Fitting a nanobody to an acidic protein surface

A surface that mixes carboxylates with hydrophobic side chains poses two problems for a binder. Acidic groups need polar partners to replace the water they lose, while greasy groups need a close fit. This site, on immunity protein 51 of a polymorphic toxin system from Mycobacteriaceae, had both: strands carrying F5, L17 and Y72, and loops carrying D22, E61, D63 and E65.

Target sequence: MDPFFLDDEDPASVALLLSTGDLTVDAAVEAHGHTPNGDFWTGVAEYLISNYRPDLSDVFEFDPEAGTFAAYGNRDQLLALADLMRPAVTDSDAIGALISTATAAGHEFDD

Starting nanobody: DVQLQASGGGSVQAGGSLRLSCVASQNPAGININGWYRQVPGSQRERVALIFSGRIKLAGSVEGRFTISRDNAKNSIYLQMNNLKPEDSAVYYCRAFYRKIYWGQGTQVTVSS

Predicted complex (target, then binder):
């Protein structure tokens, strides 16, 4: 699951979590003019869903904080979201390219 | 490592009130102290209250009686427990997330009839 954590302590309320603010990609996010907080990574999730996994539209409840990305939903769909996001979270070149492409397409990050 | 300290437990008669508090002893930037859980010996730990981005989720059995709140300046959370019932007796644990889940050592709440 790295760097994500799946909180399934309550099977009726499963969450996908990411601690933000100390990722290796943070410098790249800041260099592209964004704050790598929970709201930023929610924007990344929304962009990736709309462009690559529209079948996952509206299946998650996002609840970000300054230091945490959080998504609630179905366990298998959350695992798919983690797989979708992992390249952006772990690769500075990947997140840099994503920000550039999403900005050119008019996507707004709420960081 | 993060260490959580829960306090405020004790013995009270049914109908009484207690206020639990939880603080982290080491406090990395981005730690999220966000939940109260309880456990009776021999049972699974159950979620009592969760607070995340100001959104509050309460167990149905405590709605209208318990309130969770957060003090970001002190990096602490609280559980106000009113109209306590004997079935609320348990060890109460606070929980935090920072890359993984951390649990407090718990504070005993005992409600006598």
């Amino acid at each position: 699951m790295d760097p994500f954590f799946l909180d399934d302590e309550d099977p009726a309320s499963v969450a996908l979590l990411l601690s933000t603010g100390d990722l290796t990609v943070d410098a790249a996010v800041e260099a592209h003019g964004h704050t790598p907080n929970g709201d930023f990574w929610t924007g990344v999730a929304e962009y990736l869903i709309s462009n690559y996994r529209p079948d996952l539209s509206d299946v998650f409840e996002f609840d970000p904080e300054a230091g945490t990305f959080a998504a609630y939903g179905n366990r298998d769909q959350l695992l798919a979201l983690a797989d979708l996001m992992r390249p952006a979270v772990t690769d500075s070149d990947a997140i840099g390219a994503l920000i550039s492409t999403a900005t050119a397409a008019g996507h707004e990050f709420d960081d | 490592d993060v260490q959580l300290q829960a306090s405020g437990g004790g013995s009270v008669q049914a109908g009484g009130s207690l206020r639990l508090s939880c603080v982290a002893s080491q406090n990395p930037a981005g730690i999220n102290i966000n939940g109260w859980y309880r456990q009776v010996p021999g049972s699974q730990r159950e979620r009592v209250a969760l607070i995340f981005s100001g959104r509050i989720k309460l167990a149905g059995s405590v709605e209208g009686r318990f309130t969770i709140s957060r003090d970001n300046a002190k990096n602490s959370i609280y559980l106000q427990m009113n109209n306590l019932k004997p079935e609320d007796s348990a060890v109460y644990y606070c929980r935090a997330f920072y890359r993984k889940i951390y649990w407090g050592q718990g504070t005993q709440v005992t409600v006598s009839s």

All structures and outcomes here were computed, so they describe predicted binding rather than measured affinity. Numbering runs sequentially along each chain, without an antibody scheme. Every mutation was in the nanobody, and each variant was built on the running best, initially the starting design, and compared with it.

The first variant, I101W, enlarged a CDR3 residue that rested against the target's F5. Predicted affinity decreased. No reliable pose emerged, though the indole may simply have been too bulky for the space.

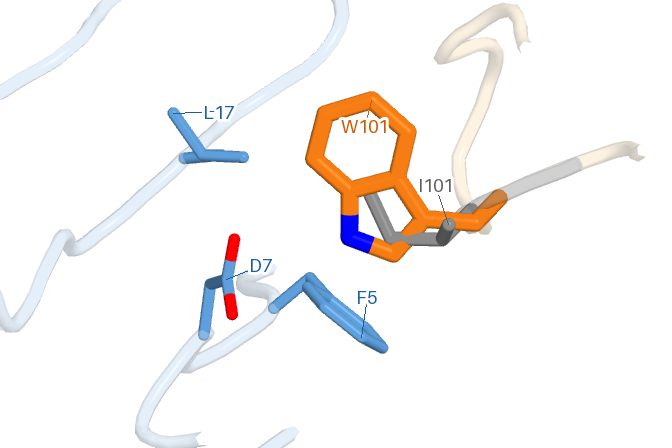
I101W near target F5, D7 and L17, with the old side chain gray, the new one orange and target residues blue. These views use one predicted model apiece and draw its polar contacts as dashes; the text goes by what most predictions agree on, which may be fewer bonds.

F97L, R99Y and K100M came together in CDR3. F97 had nestled among target F5, L17, L18, S19 and T68, R99 had bonded to S19 and D22, and K100 had leaned on F5. This variant ranked far lower, with its placement uncertain. Losing both an aromatic ring and a salt bridge was a plausible cause.

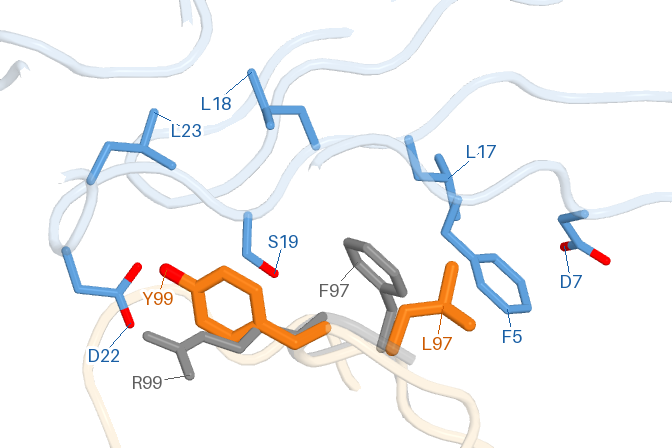
F97L and R99Y, overlaid on the earlier pose, near target F5, L17 and D22.

In CDR2, L50F and F52K replaced a leucine that grazed target Y72 and a ring lying against D63, E65, T68 and A70. The pair was expected to reduce affinity. Without a dependable pose, neither mutation could be singled out.

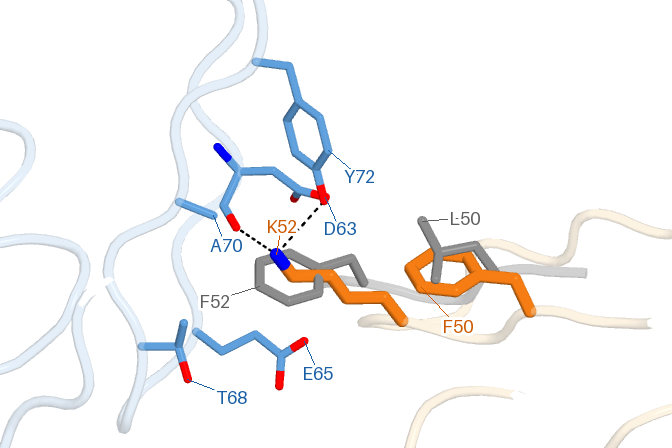
L50F and F52K near target D63, E65 and Y72.

F52L, S53G and K100M altered that same ring, a serine hydrogen-bonded to target D63, P64 and E65, and the lysine beside F5. The ranking was essentially unchanged, so the starting design stayed. L52 and G53 made backbone hydrogen bonds to target Y72 and E65 respectively, and M100 had no lasting contact. New contacts elsewhere, including binder N32 with target E65, may have offset the losses.

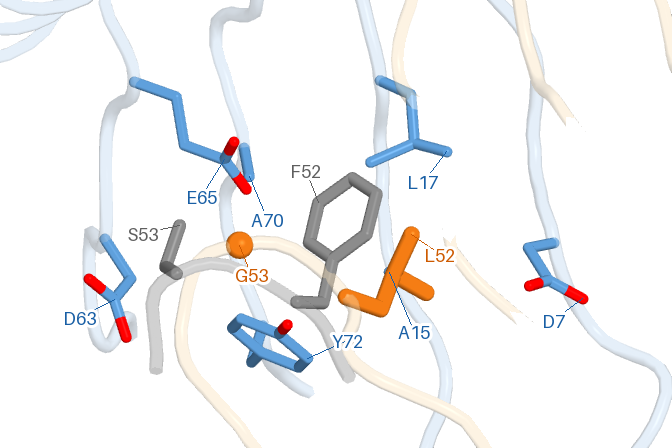
F52L and S53G near target D63, E65 and Y72, with the old binder overlaid on the new pose.

A29D, S53N and G54K changed the hydrogen-bonding serine again, plus two residues with no stable target contact. Predicted affinity increased, making this the running best. The backbones of binder N53, K54 and R55 all bonded to target D63, and N53 also engaged P64 and E65, while D29 remained unengaged. CDR2 seemed to cradle the aspartate better, although no single mutation could take the credit.

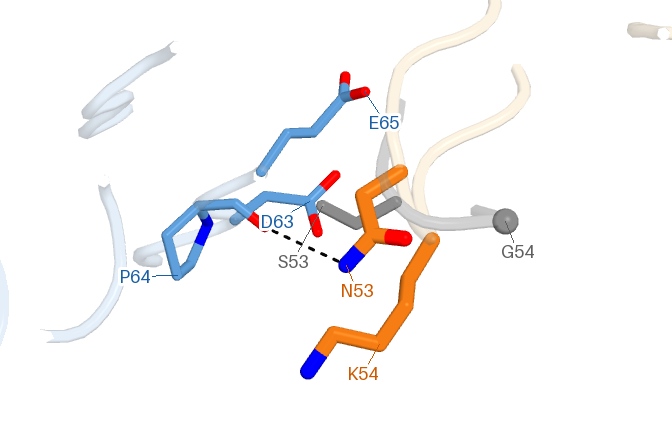
S53N and G54K beside target D63, P64 and E65.

N53L and R99L put leucines in place of the asparagine at the target's D63 loop and the arginine paired with its D22. Predicted affinity fell sharply, and no convincing pose remained. Leucine's side chain cannot hydrogen-bond, which probably suited neither acidic neighborhood.

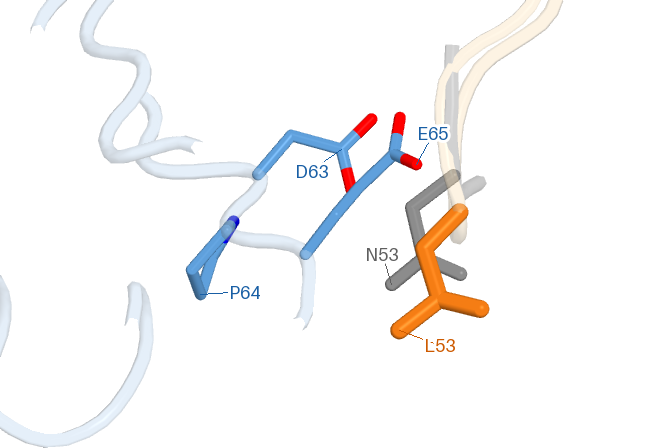
N53L beside target D63, P64 and E65.

F97M and R99H exchanged the ring on the target's strands and the partner of its D22. The result ranked far below the running best. Its pose was unresolved, but methionine lacks a flat aromatic face, and histidine is shorter than arginine and usually neutral.

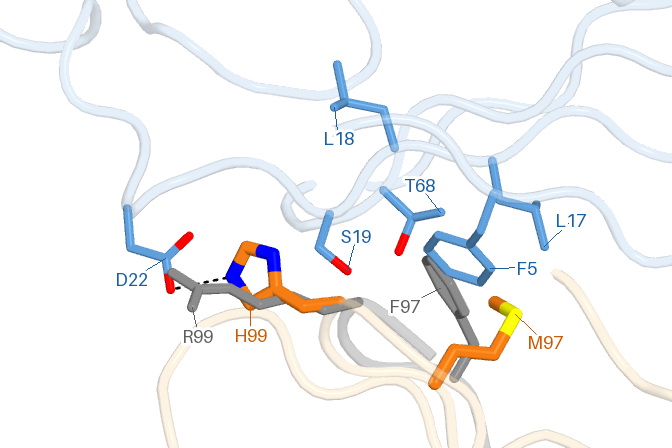
F97M and R99H near target F5, L17, S19 and D22.

At the same two positions, F97H and R99K offered another ring and another cation. This combination was expected to reduce affinity. K99 preserved the bonds to target S19 and D22, whereas H97 touched only F5 and L17, and binder N53 lost its backbone bond to D63. That pattern suggested poorer packing by the smaller, more polar ring, though it was not tested alone.

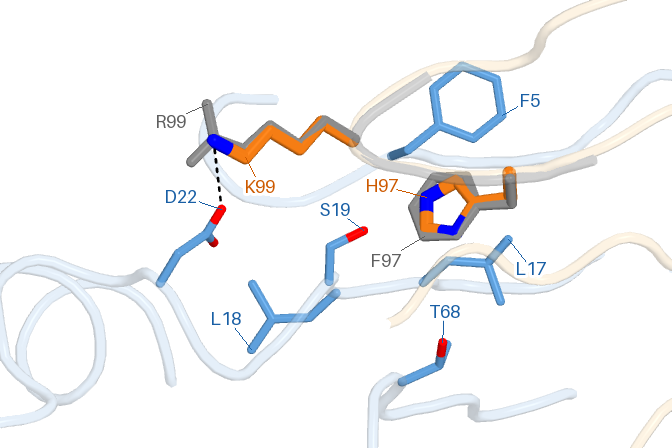
F97H and R99K near target F5, L17, S19 and D22.

F97Y and Y98P added a hydroxyl to the packed ring and removed a tyrosine that touched target S19 and hydrogen-bonded to D22. A large decrease in predicted affinity followed, with no trustworthy pose. The hydroxyl may have been hard to bury, or proline may have distorted CDR3.

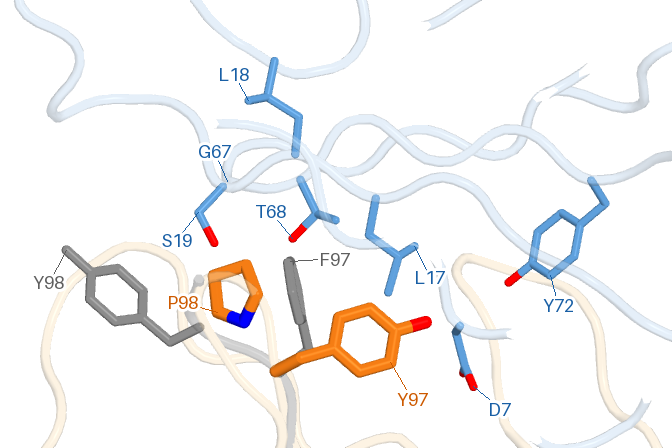
F97Y and Y98P, overlaid on the earlier pose, near target L17, S19 and T68.

G30L, R55K and F97M spanned all three CDRs. G30 had brushed target G67 and T68, R55 had contacted E61, D63 and Y72, and F97 had sat on the strands. The variant ranked much lower and could not be placed reliably. Loss of F97 was again a suspect, but it came with two other changes.

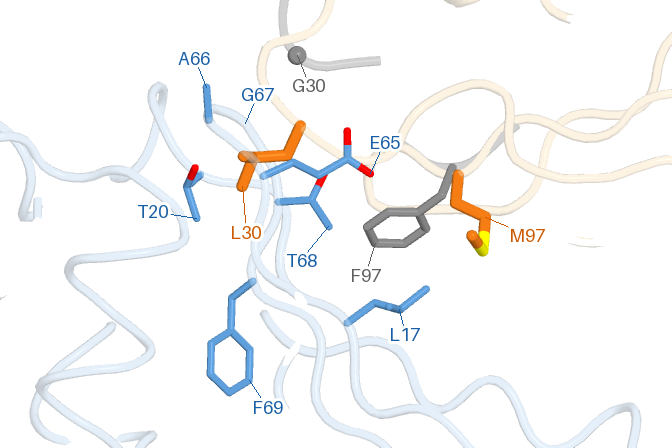
G30L and F97M, overlaid on the earlier pose, near target L17, G67 and T68.

N53I alone replaced the asparagine contacting target D63, P64 and E65. It was expected to reduce affinity greatly. No firm pose was found. Since serine, glycine and asparagine had all been accommodated here, a bulky hydrophobic side chain probably fitted this polar loop badly.

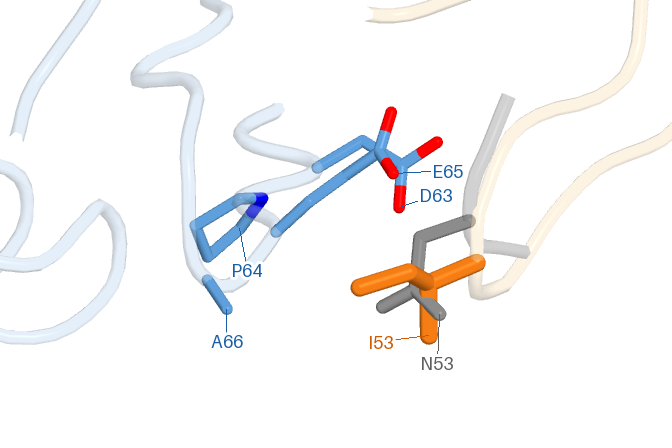
N53I beside target D63, P64 and E65.

F52G removed a ring that by then lay against target L17, T68 and A70. The variant ranked higher and became the running best. G52 only skimmed D63 and E65, so contacts did not explain the gain. Extra room or backbone freedom may have helped CDR2 settle.

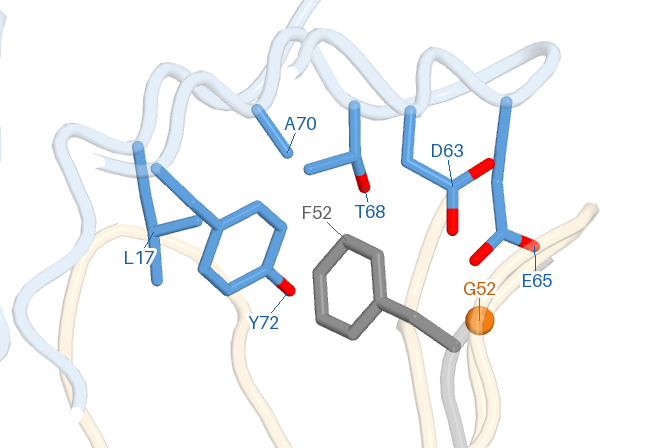
F52G near target L17, D63, E65 and T68.

N32G took away a CDR1 side chain hydrogen-bonded to target E65. Predicted affinity hardly moved, and N32 was kept. Glycine made no persistent contact, suggesting that the bond had been worth little more than one to water.

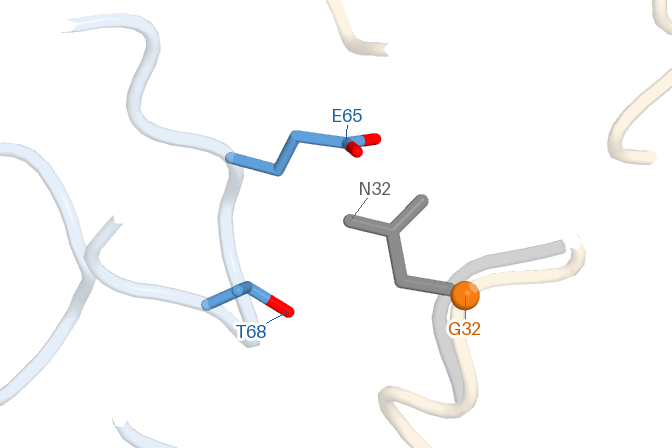
N32G near target E65 and T68.

G30L and K100Q changed two fringe residues, one just reaching target G67 and T68, the other F5. The pair was expected to enhance affinity and was carried forward. L30 lightly touched T20 and D22, and Q100 still grazed F5, which offered no clear explanation. The gain did make G30L an unlikely culprit in its earlier combination.

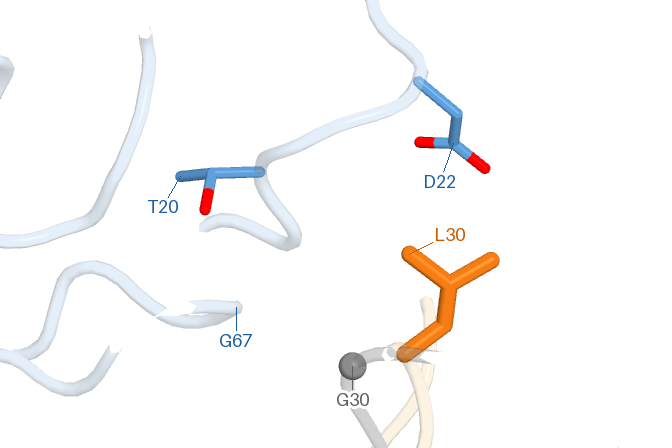
G30L near target T20, D22 and G67.

R95W replaced a CDR3 arginine that formed salt bridges with target D7 and E9. Predicted affinity dropped steeply. W95 hydrogen-bonded to D7 and lay against L17, but the pose shifted and binder R47 lost its salt bridge to target D10. Fresh contacts apparently could not repay the lost charge pairing.

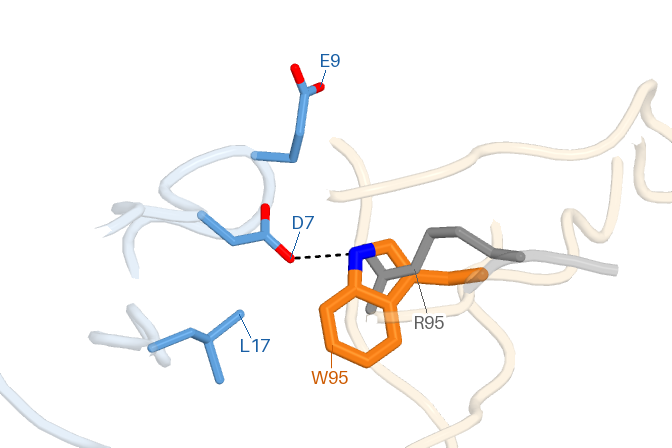
R95W near target D7, E9 and L17.

I33L and K57E altered two residues without any consistent target contact. This variant ranked higher and took over as the running best. E57 hydrogen-bonded to target S13, which binder R55 released, while L33 stayed out of contact. The new bond may have helped, but so might a change in the nanobody's internal packing.

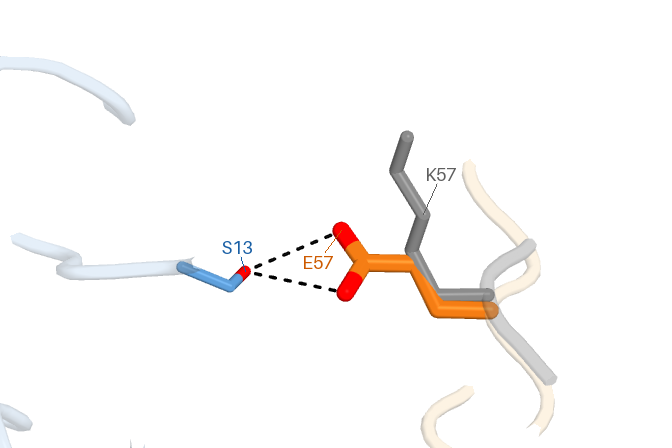
K57E beside target S13.

R55P and R95W removed the arginines paired with target E61 and D7, the former also touching D63 and Y72. The design ranked far lower, without a credible pose. R95W had been costly alone, so proline's share was unclear, although it lacks both a charge and a backbone NH.

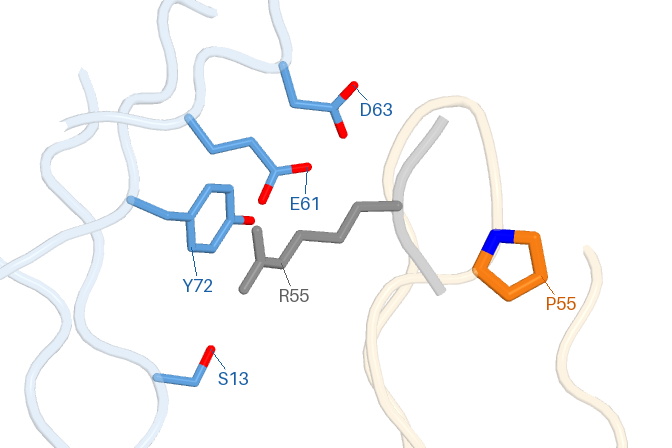
R55P, overlaid on the earlier pose, near target E61, D63 and Y72.

The overall best carried A29D, G30L, I33L, F52G, S53N, G54K, K57E and K100Q. It ranked far above the starting nanobody, and its interface was predicted with confidence.

Final nanobody: DVQLQASGGGSVQAGGSLRLSCVASQNPDLINLNGWYRQVPGSQRERVALIGNKRIELAGSVEGRFTISRDNAKNSIYLQMNNLKPEDSAVYYCRAFYRQIYWGQGTQVTVSS

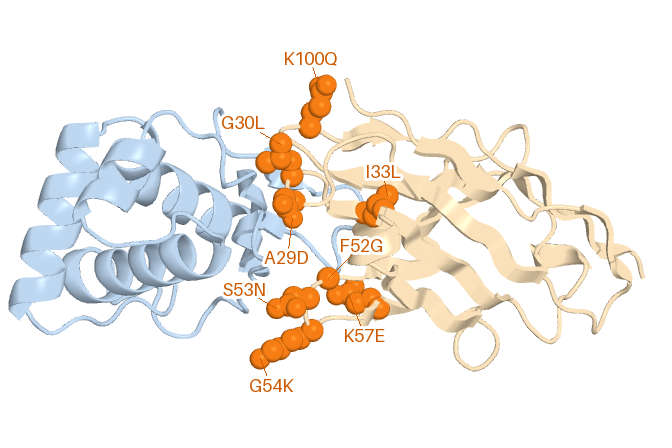
The final complex, with the target pale blue, the binder pale orange and side chains that differ from the start as orange spheres.

For this target, the predictions favored a hydrophobic center surrounded by positive charge. Binder F97 covered target F5, L17 and their neighbors, with I101 also against F5. Every variant replacing F97 ranked lower, though always alongside other mutations. Binder arginines 47, 55, 70, 95 and 99 paired with target D10, E61, E65, D7 and D22 respectively, and Y98 added a hydrogen bond to D22. Of these arginines, only R95 was tested alone, and R47 and R70 were never varied.

In CDR2, the predictions favored glycine at 52, asparagine at 53 within the combination tried, and a backbone at 53 to 55 able to hydrogen-bond to target D63. They argued against bulky hydrophobic residues at 53, tryptophan at 95 or 101, and combinations that gave up F97 or the positive charge at 99.